User: What surface does this nanobody cover on its target, a DUF3223 domain-containing protein from Betaproteobacteria?

Target sequence: MGRAISITLGAHLFKIKYDLIRFIREVVDRYQVGDYLNAEDTRFCMTLFESHSNYPDKLAPGVARIQLLIQEKGSRGFQIHKLDGTSGNISWTDCVNNRE

Starting nanobody: QVQLQESGGGLVQAGGSLRLSCAAAGRTASRLDMGWFRQAPGKEREFVGTMDPTGRRSYYADSVKGRFIISRDNAKNTVYLQMNSLKPEDTAVYYCAAFPLNEVLTEENMYWGQGTQVTVSS

Predicted structure:
Amino acid sequence: MGRAISITLGAHLFKIKYDLIRFIREVVDRYQVGDYLNAEDTRFCMTLFESHSNYPDKLAPGVARIQLLIQEKGSRGFQIHKLDGTSGNISWTDCVNNRE
Amino acid sequence: QVQLQESGGGLVQAGGSLRLSCAAAGRTASRLDMGWFRQAPGKEREFVGTMDPTGRRSYYADSVKGRFIISRDNAKNTVYLQMNSLKPEDTAVYYCAAFPLNEVLTEENMYWGQGTQVTVSS
């Protein structure tokens, strides 16, 4: 587990890092590869992504949709689709680990 | 609520320059990303470029990189688009937009101006 650290993301409060990780995995597990996230999960992920080590550049010039895809090593993760028509992967593990 | 007003459009010959302005009004305007989209007849609205709230980070579509420069004057809540080396394919209605980077962007949470026509003749 980790040290006890209160983490607030939108309306969600997590008392330890493990609870946040479990919640994120539950979000991922709701979707099949290729699915776009629903509105509620999208709002949560956007709050989480503010913690990414390359924020705000990672999200620029703006995120239109979030999709569940297979990452390079075969794990399931998020792809963000941007206003300029480009897309890219975003590591939720980075977002979690970039918190202290 | 944010309100946007574009100005500076017009007719210009290919190779020429034009500067667009977009004044923003509203309590949260200084905290928003702002930028430009354009729509040519019969085409979907396309991204041109954006500038972050600090005025330091800009992002451009590949088709305009090196020719268009976005700047921002936060004292006036105004974003500018300096368009250089204009081509006939730059002809479009140019729309100013404002939006929060930390939200997923839909037509409902983006603010739009009414647009200003830019026509580039050959």

Model: It covers a helical stretch bearing T42 and E50, a run of helix and loop from P56 to A64, and a second loop carrying L83 and D84. The binder reaches these through CDR2, CDR3 and its framework residues F37 and F47. Numbering is sequential along each chain, not an antibody scheme. All structures and binding outcomes here are computed, not measured.

User: What happens with Y59G, L101F and V104A? Binder Y59, in CDR2, hydrogen-bonds to target D57 and rests on A60. In CDR3, L101 touches target P56 and L59, while V104 touches T42, V63 and A64.

Model: This candidate ranks far worse than the start and has no reliable pose. Shrinking two contact residues while enlarging another may spoil the fit, but no single swap can be blamed.

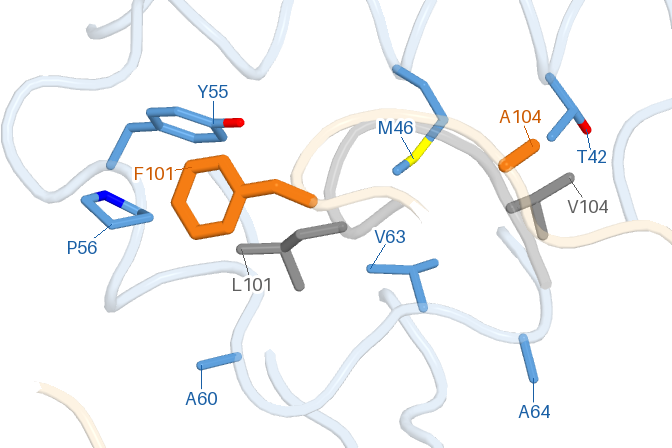
L101F and V104A overlaid on the earlier pose near target T42, P56 and V63, with old side chains gray, new ones orange and target residues blue. Only one of the repeated predictions is pictured each time, with dashes for its possible hydrogen bonds; the text goes by what most predictions agree on, which may be fewer bonds.

User: And R57L? Binder R57, in CDR2, lies against target P56 and forms a salt bridge with target D57.

Model: Predicted binding is much weaker, and the complex cannot be modelled with confidence. Leucine has no charge to pair with the aspartate, which suggests that the salt bridge matters.

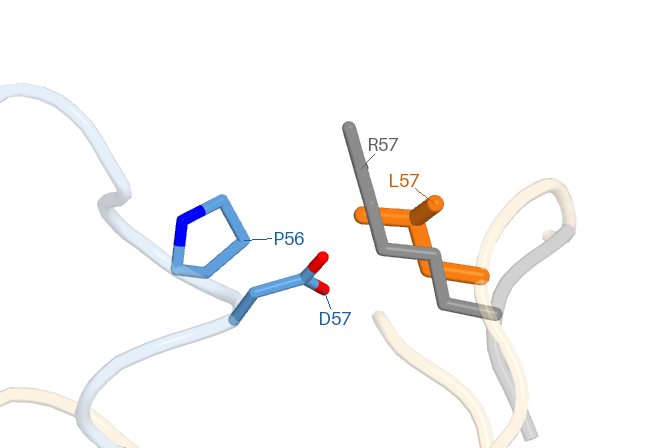
R57L beside target P56 and D57.

User: How about T50N, N102R and V104A? Binder T50, in CDR2, grazes target P61. N102, in CDR3, touches and hydrogen-bonds to target E50, and V104 sits against T42, V63 and A64.

Model: It ranks about level with the start, which stays the best design so far. Binder N50 hydrogen-bonds to the backbone of target P61, and R102 forms a salt bridge with target E50, but A104 only brushes its neighbors. Polar gains may offset lost packing.

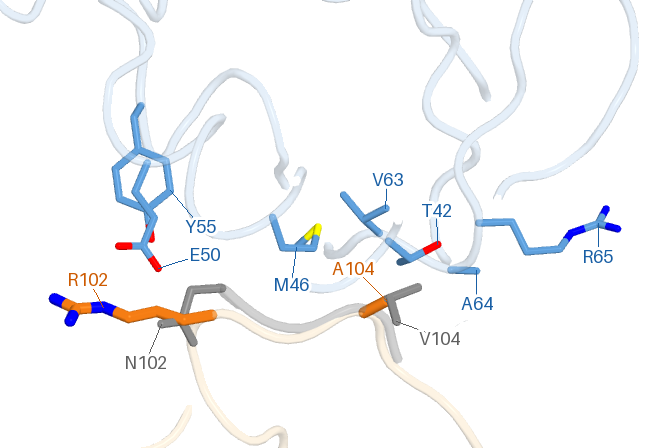
V104A and N102R near target T42, M46, E50 and V63.

User: What does L105A do? This CDR3 leucine touches target G62 and L83, and its backbone hydrogen-bonds to that of V63.

Model: Predicted affinity is higher, so this becomes the best design so far. Alanine keeps the backbone bond and the contact with target L83. A methyl group seems sufficient here, and may let the two backbones meet more comfortably.

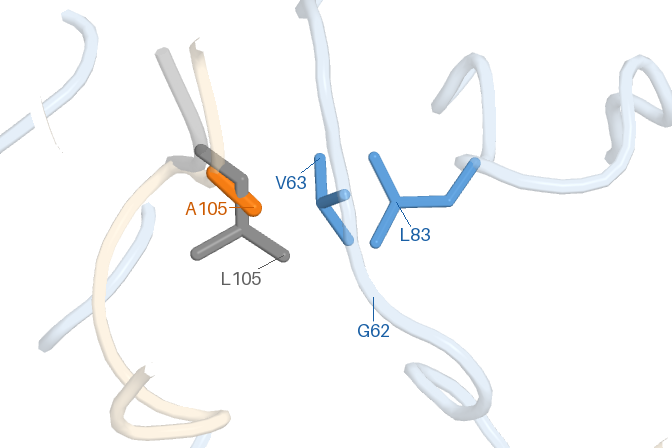
L105A against target G62, V63 and L83.

User: From there, what about Y59F, V104F and A105W? Binder Y59 bonds to target D57 and covers A60 and P61, V104 touches T42 and A64, and A105 meets V63 and L83.

Model: The calculation strongly disfavors it and gives no dependable pose. Two large rings may crowd the place where CDR3 runs closest to the target backbone, though the swaps are not separated.

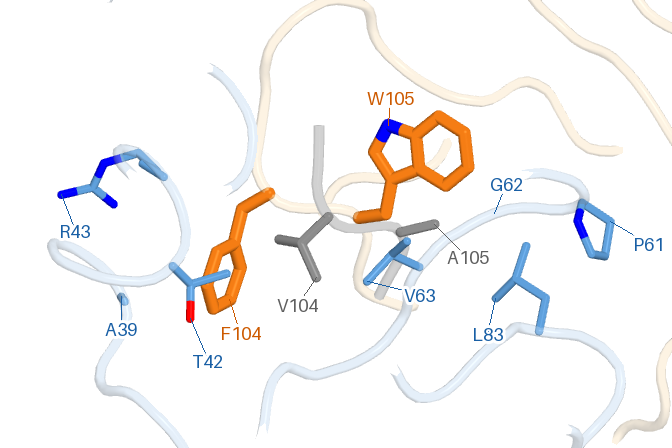
V104F and A105W overlaid on the earlier pose near target T42, G62, V63 and L83.

User: Consider R57I, F99R, L101V and A105S. Binder R57 pairs with target D57, and F99, in CDR3, rests on P61 and L83. L101 touches target P56 and L59, and A105 meets V63 and L83.

Model: It is far inferior by the score to the best design so far, and its placement is uncertain. Losing the salt bridge could be enough, and arginine at 99 also brings a charge to a nonpolar patch.

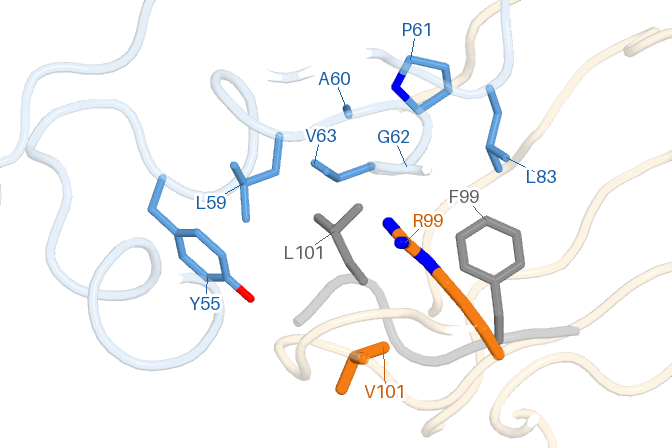
F99R and L101V overlaid on the earlier pose near target L59, P61 and L83.

User: And F99Y, L101Y, N102R and A105G? The old residues contact, in order, target P61 and L83, P56 and L59, E50, and V63 and L83.

Model: Predicted affinity is much lower, with no trustworthy pose. Tyrosine may be too bulky at 101, or glycine may loosen the loop at 105. The combined result cannot condemn each swap individually.

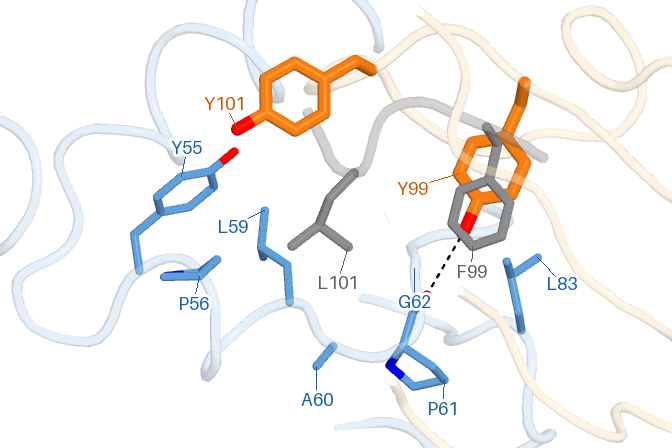
F99Y and L101Y near target P56, L59, P61 and L83.

User: What of R57Y, F99E and A105P? These replace the binder's partner for target D57, its ring on P61 and L83, and the residue bonded to the V63 backbone.

Model: The candidate ranks far worse, and the model cannot place it reliably. Each swap is a plausible cause: tyrosine lacks the positive charge, glutamate suits nonpolar neighbors poorly, and proline has no backbone NH to donate.

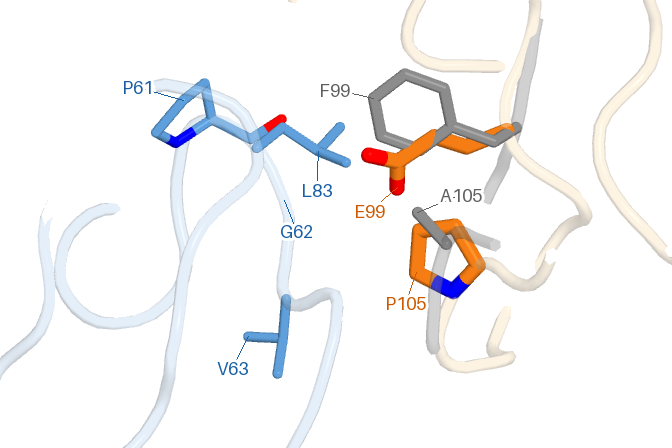
F99E and A105P overlaid on the earlier pose near target P61, V63 and L83.

User: How does R57W fare alone, replacing the arginine paired with target D57?

Model: It is heavily disfavored by the calculation, and no clear pose emerges. Neither leucine nor this large aromatic stands in for arginine, so charge probably matters more than bulk here.

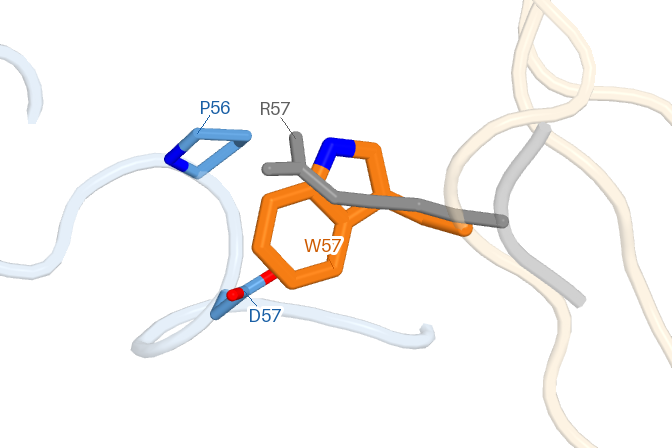
R57W overlaid on the earlier pose beside target P56 and D57.

User: Take N102A, E103F and A105P, all in CDR3. Binder N102 bonds to target E50, E103 skims M46 and V63, and A105 meets V63 and L83.

Model: Predicted binding is far weaker, and the arrangement is unresolved. Proline may again disturb the backbone pairing with target V63, although the other swaps could contribute.

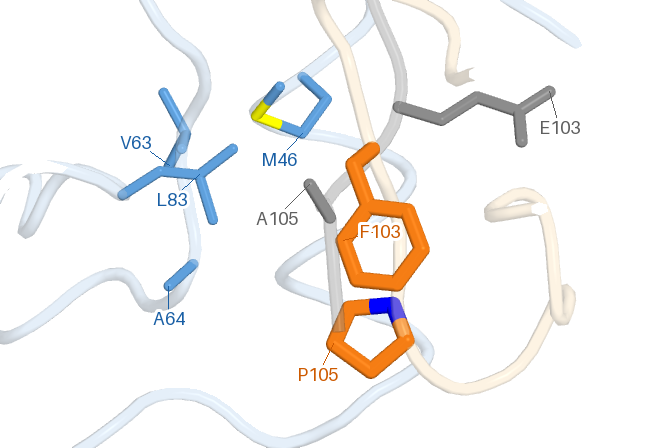
A105P and E103F overlaid on the earlier pose near target M46, V63 and L83.

User: What about P53W? This CDR2 proline makes no lasting contact with the target.

Model: It is greatly inferior by the score and lacks a convincing pose. Contacts do not explain this; the proline may help shape the loop that presents binder R57.

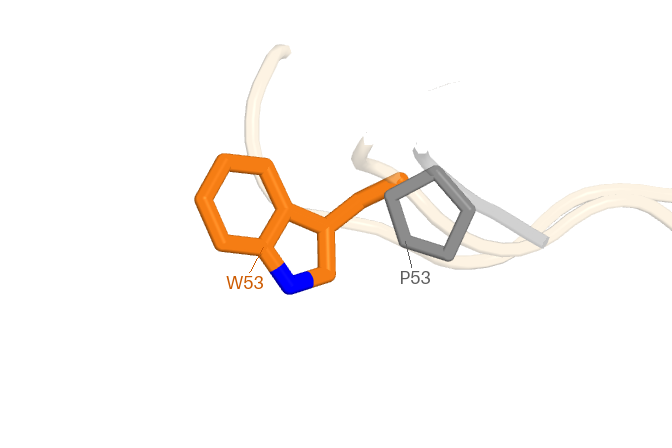
P53W, with no target residue near enough to draw.

User: And N102G, E103F, E107I and M110G in CDR3? Binder N102 bonds to target E50, E103 brushes M46 and V63, E107 has no steady partner, and M110 grazes L83.

Model: Predicted affinity falls sharply, and the pose is unreliable. Most of these residues have little target contact, so the cause may be a change in the loop's shape or flexibility.

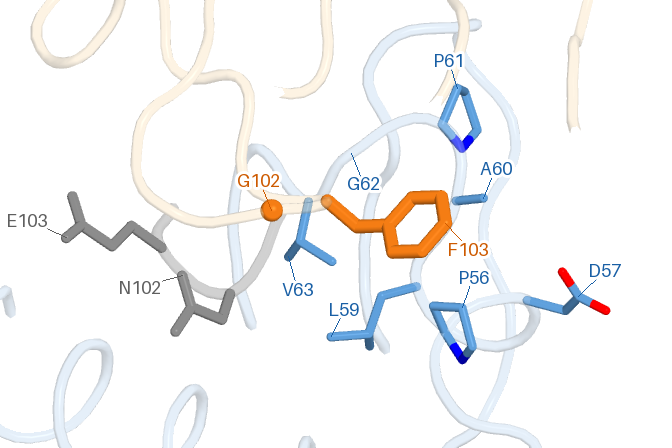
E103F and N102G overlaid on the earlier pose near target P56, L59, P61 and V63.

User: What follows from Y59K, F99V and V104I? Binder Y59 contacts target D57, A60 and P61, F99 touches P61 and L83, and V104 touches T42 and A64.

Model: It ranks much worse, with no well-defined complex. Both rings that flank target P61 are gone, which may matter because proline sits well against aromatic faces.

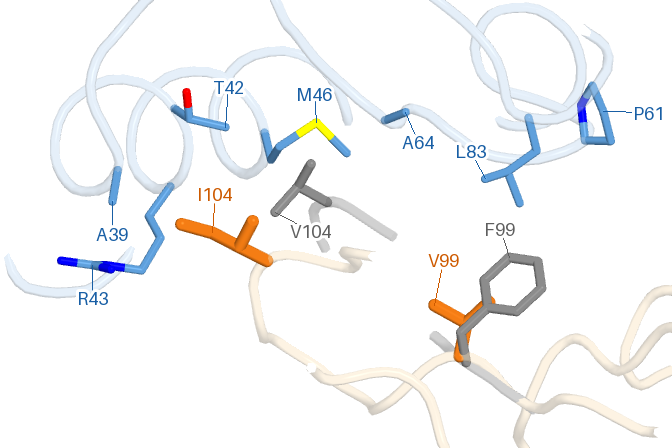
V104I and F99V overlaid on the earlier pose near target T42, P61, A64 and L83.

User: How about S58A, F99Y, E103R and V104P? Binder S58, in CDR2, has no steady contact. F99 rests on target P61 and L83, E103 skims M46 and V63, and V104 touches T42 and A64.

Model: Predicted binding is much stronger, and all four swaps carry forward into the new best design so far. Y99 keeps target L83 and hydrogen-bonds to the P61 backbone, while P104 lies against T42 and M46. A58 still has no steady partner, and R103 remains peripheral. Binder T50, L101 and A105 also gain contact with target P61, A60 and G62, respectively.

The added hydroxyl and a stiffer loop may seat the binder better, though neither is isolated. F99Y also belongs to an earlier candidate that ranks far worse, so its company matters.

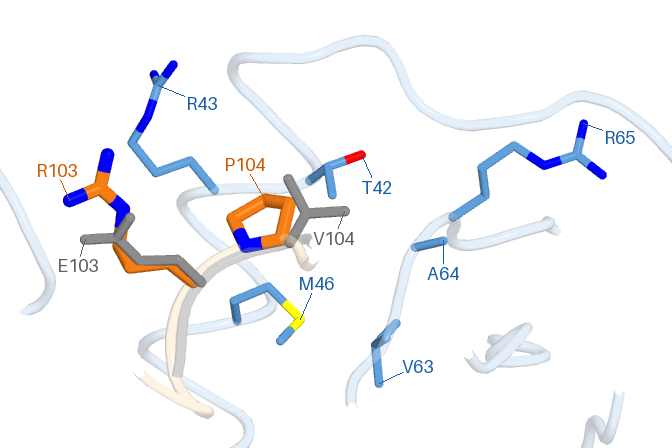
V104P and E103R near target T42, R43, M46 and V63.

User: On that design, what do D33F, Y59F and N102S do? Binder D33, in CDR1, grazes target P61. Y59 now only rests on A60 and P61, and N102 bonds to target E50.

Model: The candidate is superior by the score and becomes the best design so far. F33 and F59 both lie against target A60 and P61, and S102 touches target E50 without the hydrogen bond. Binder F47 and T50 lose contact with P61, and L101 with target Y55. Removing a charge beside this nonpolar patch may help, but the credit belongs to the set.

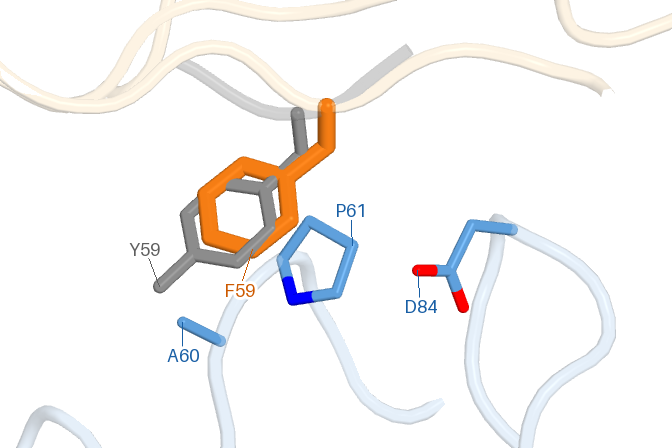
Y59F near target A60, P61 and D84.

User: What about F33P, replacing the binder ring on target A60 and P61?

Model: Predicted affinity is essentially unchanged, so F33 stays. Proline makes no steady contact and binder L101 loses target L59, but T50 regains P61 and S102 hydrogen-bonds to target E50. These shifts may balance, and the aromatic ring at 33 appears dispensable.

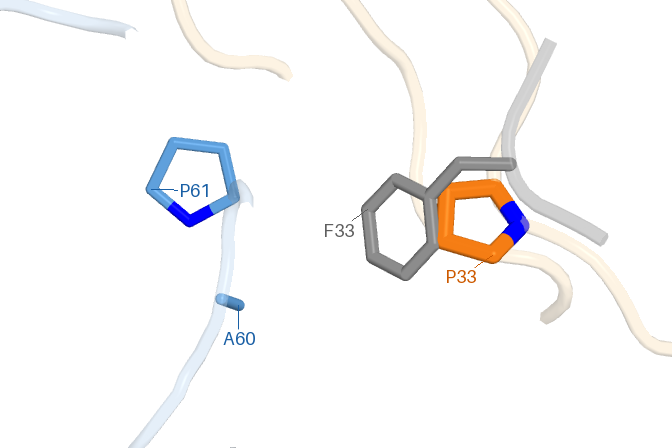
F33P beside target A60 and P61.

User: And R31S, F33N, R103G and P104G? Binder R31, in CDR1, has no steady contact, and F33 covers target A60 and P61. R103 brushes M46, T47 and V63, while P104 rests on T42, R43 and M46.

Model: The calculation disfavors it by a wide margin. S31 has no steady partner, N33 only grazes target P61, and the glycines scarcely reach the helix. Binder L101 loses target A60, and A105 loses G62. Adjacent glycines probably cost both packing and loop rigidity, though the CDR1 swaps may contribute.

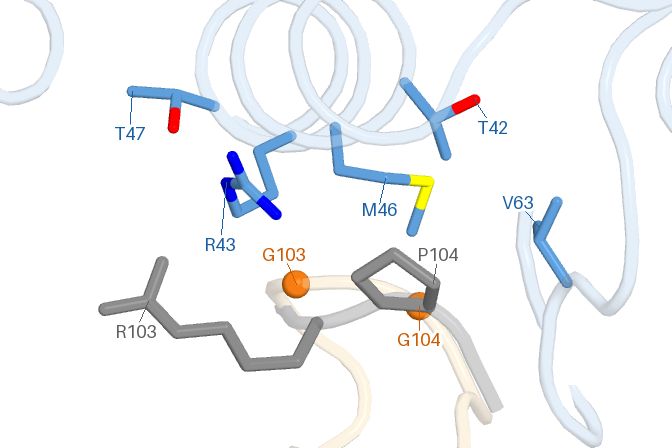
P104G and R103G near target T42, R43, M46 and V63.

User: Which design is best overall, and what does this target want?

Model: It is the one carrying D33F, S58A, Y59F, F99Y, N102S, E103R, V104P and L105A. It ranks far better than the start, and its interface is predicted with confidence.

Final nanobody: QVQLQESGGGLVQAGGSLRLSCAAAGRTASRLFMGWFRQAPGKEREFVGTMDPTGRRAFYADSVKGRFIISRDNAKNTVYLQMNSLKPEDTAVYYCAAYPLSRPATEENMYWGQGTQVTVSS

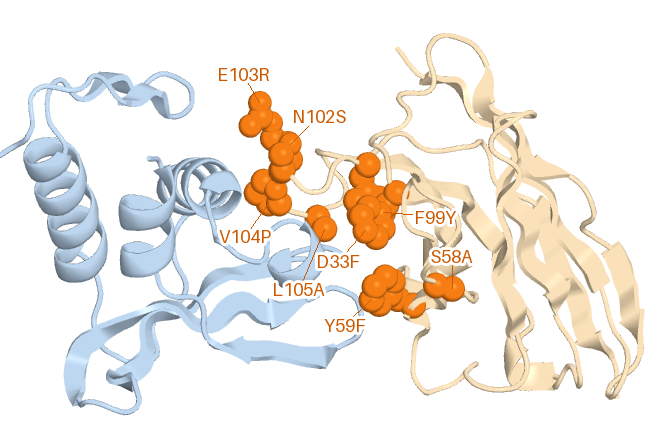
The final complex, with the target pale blue, the binder pale orange and side chains that differ from the start as orange spheres.

The predictions favor arginine at binder 57, paired with target D57, and a small alanine at 105, whose backbone bonds to target V63. Around target A60 and P61 they favor aromatics at binder 59 and 99, with tyrosine at 99 bonding to the target backbone. Binder L101 covers target P56, L59 and A60, while F37, F47, Y99, A105 and M110 surround target L83. Proline at 104 suits the target helix from T42 to M46, although its support comes from combined swaps. Binder positions 33 and 102 appear more tolerant.

The clearest things to avoid, by these predictions, are hydrophobic replacements for binder R57 and tryptophan in place of P53. Combined swaps also warn, less certainly, against charge at 99, large rings at 101, 104 or 105, proline at 105, and added glycines in CDR3.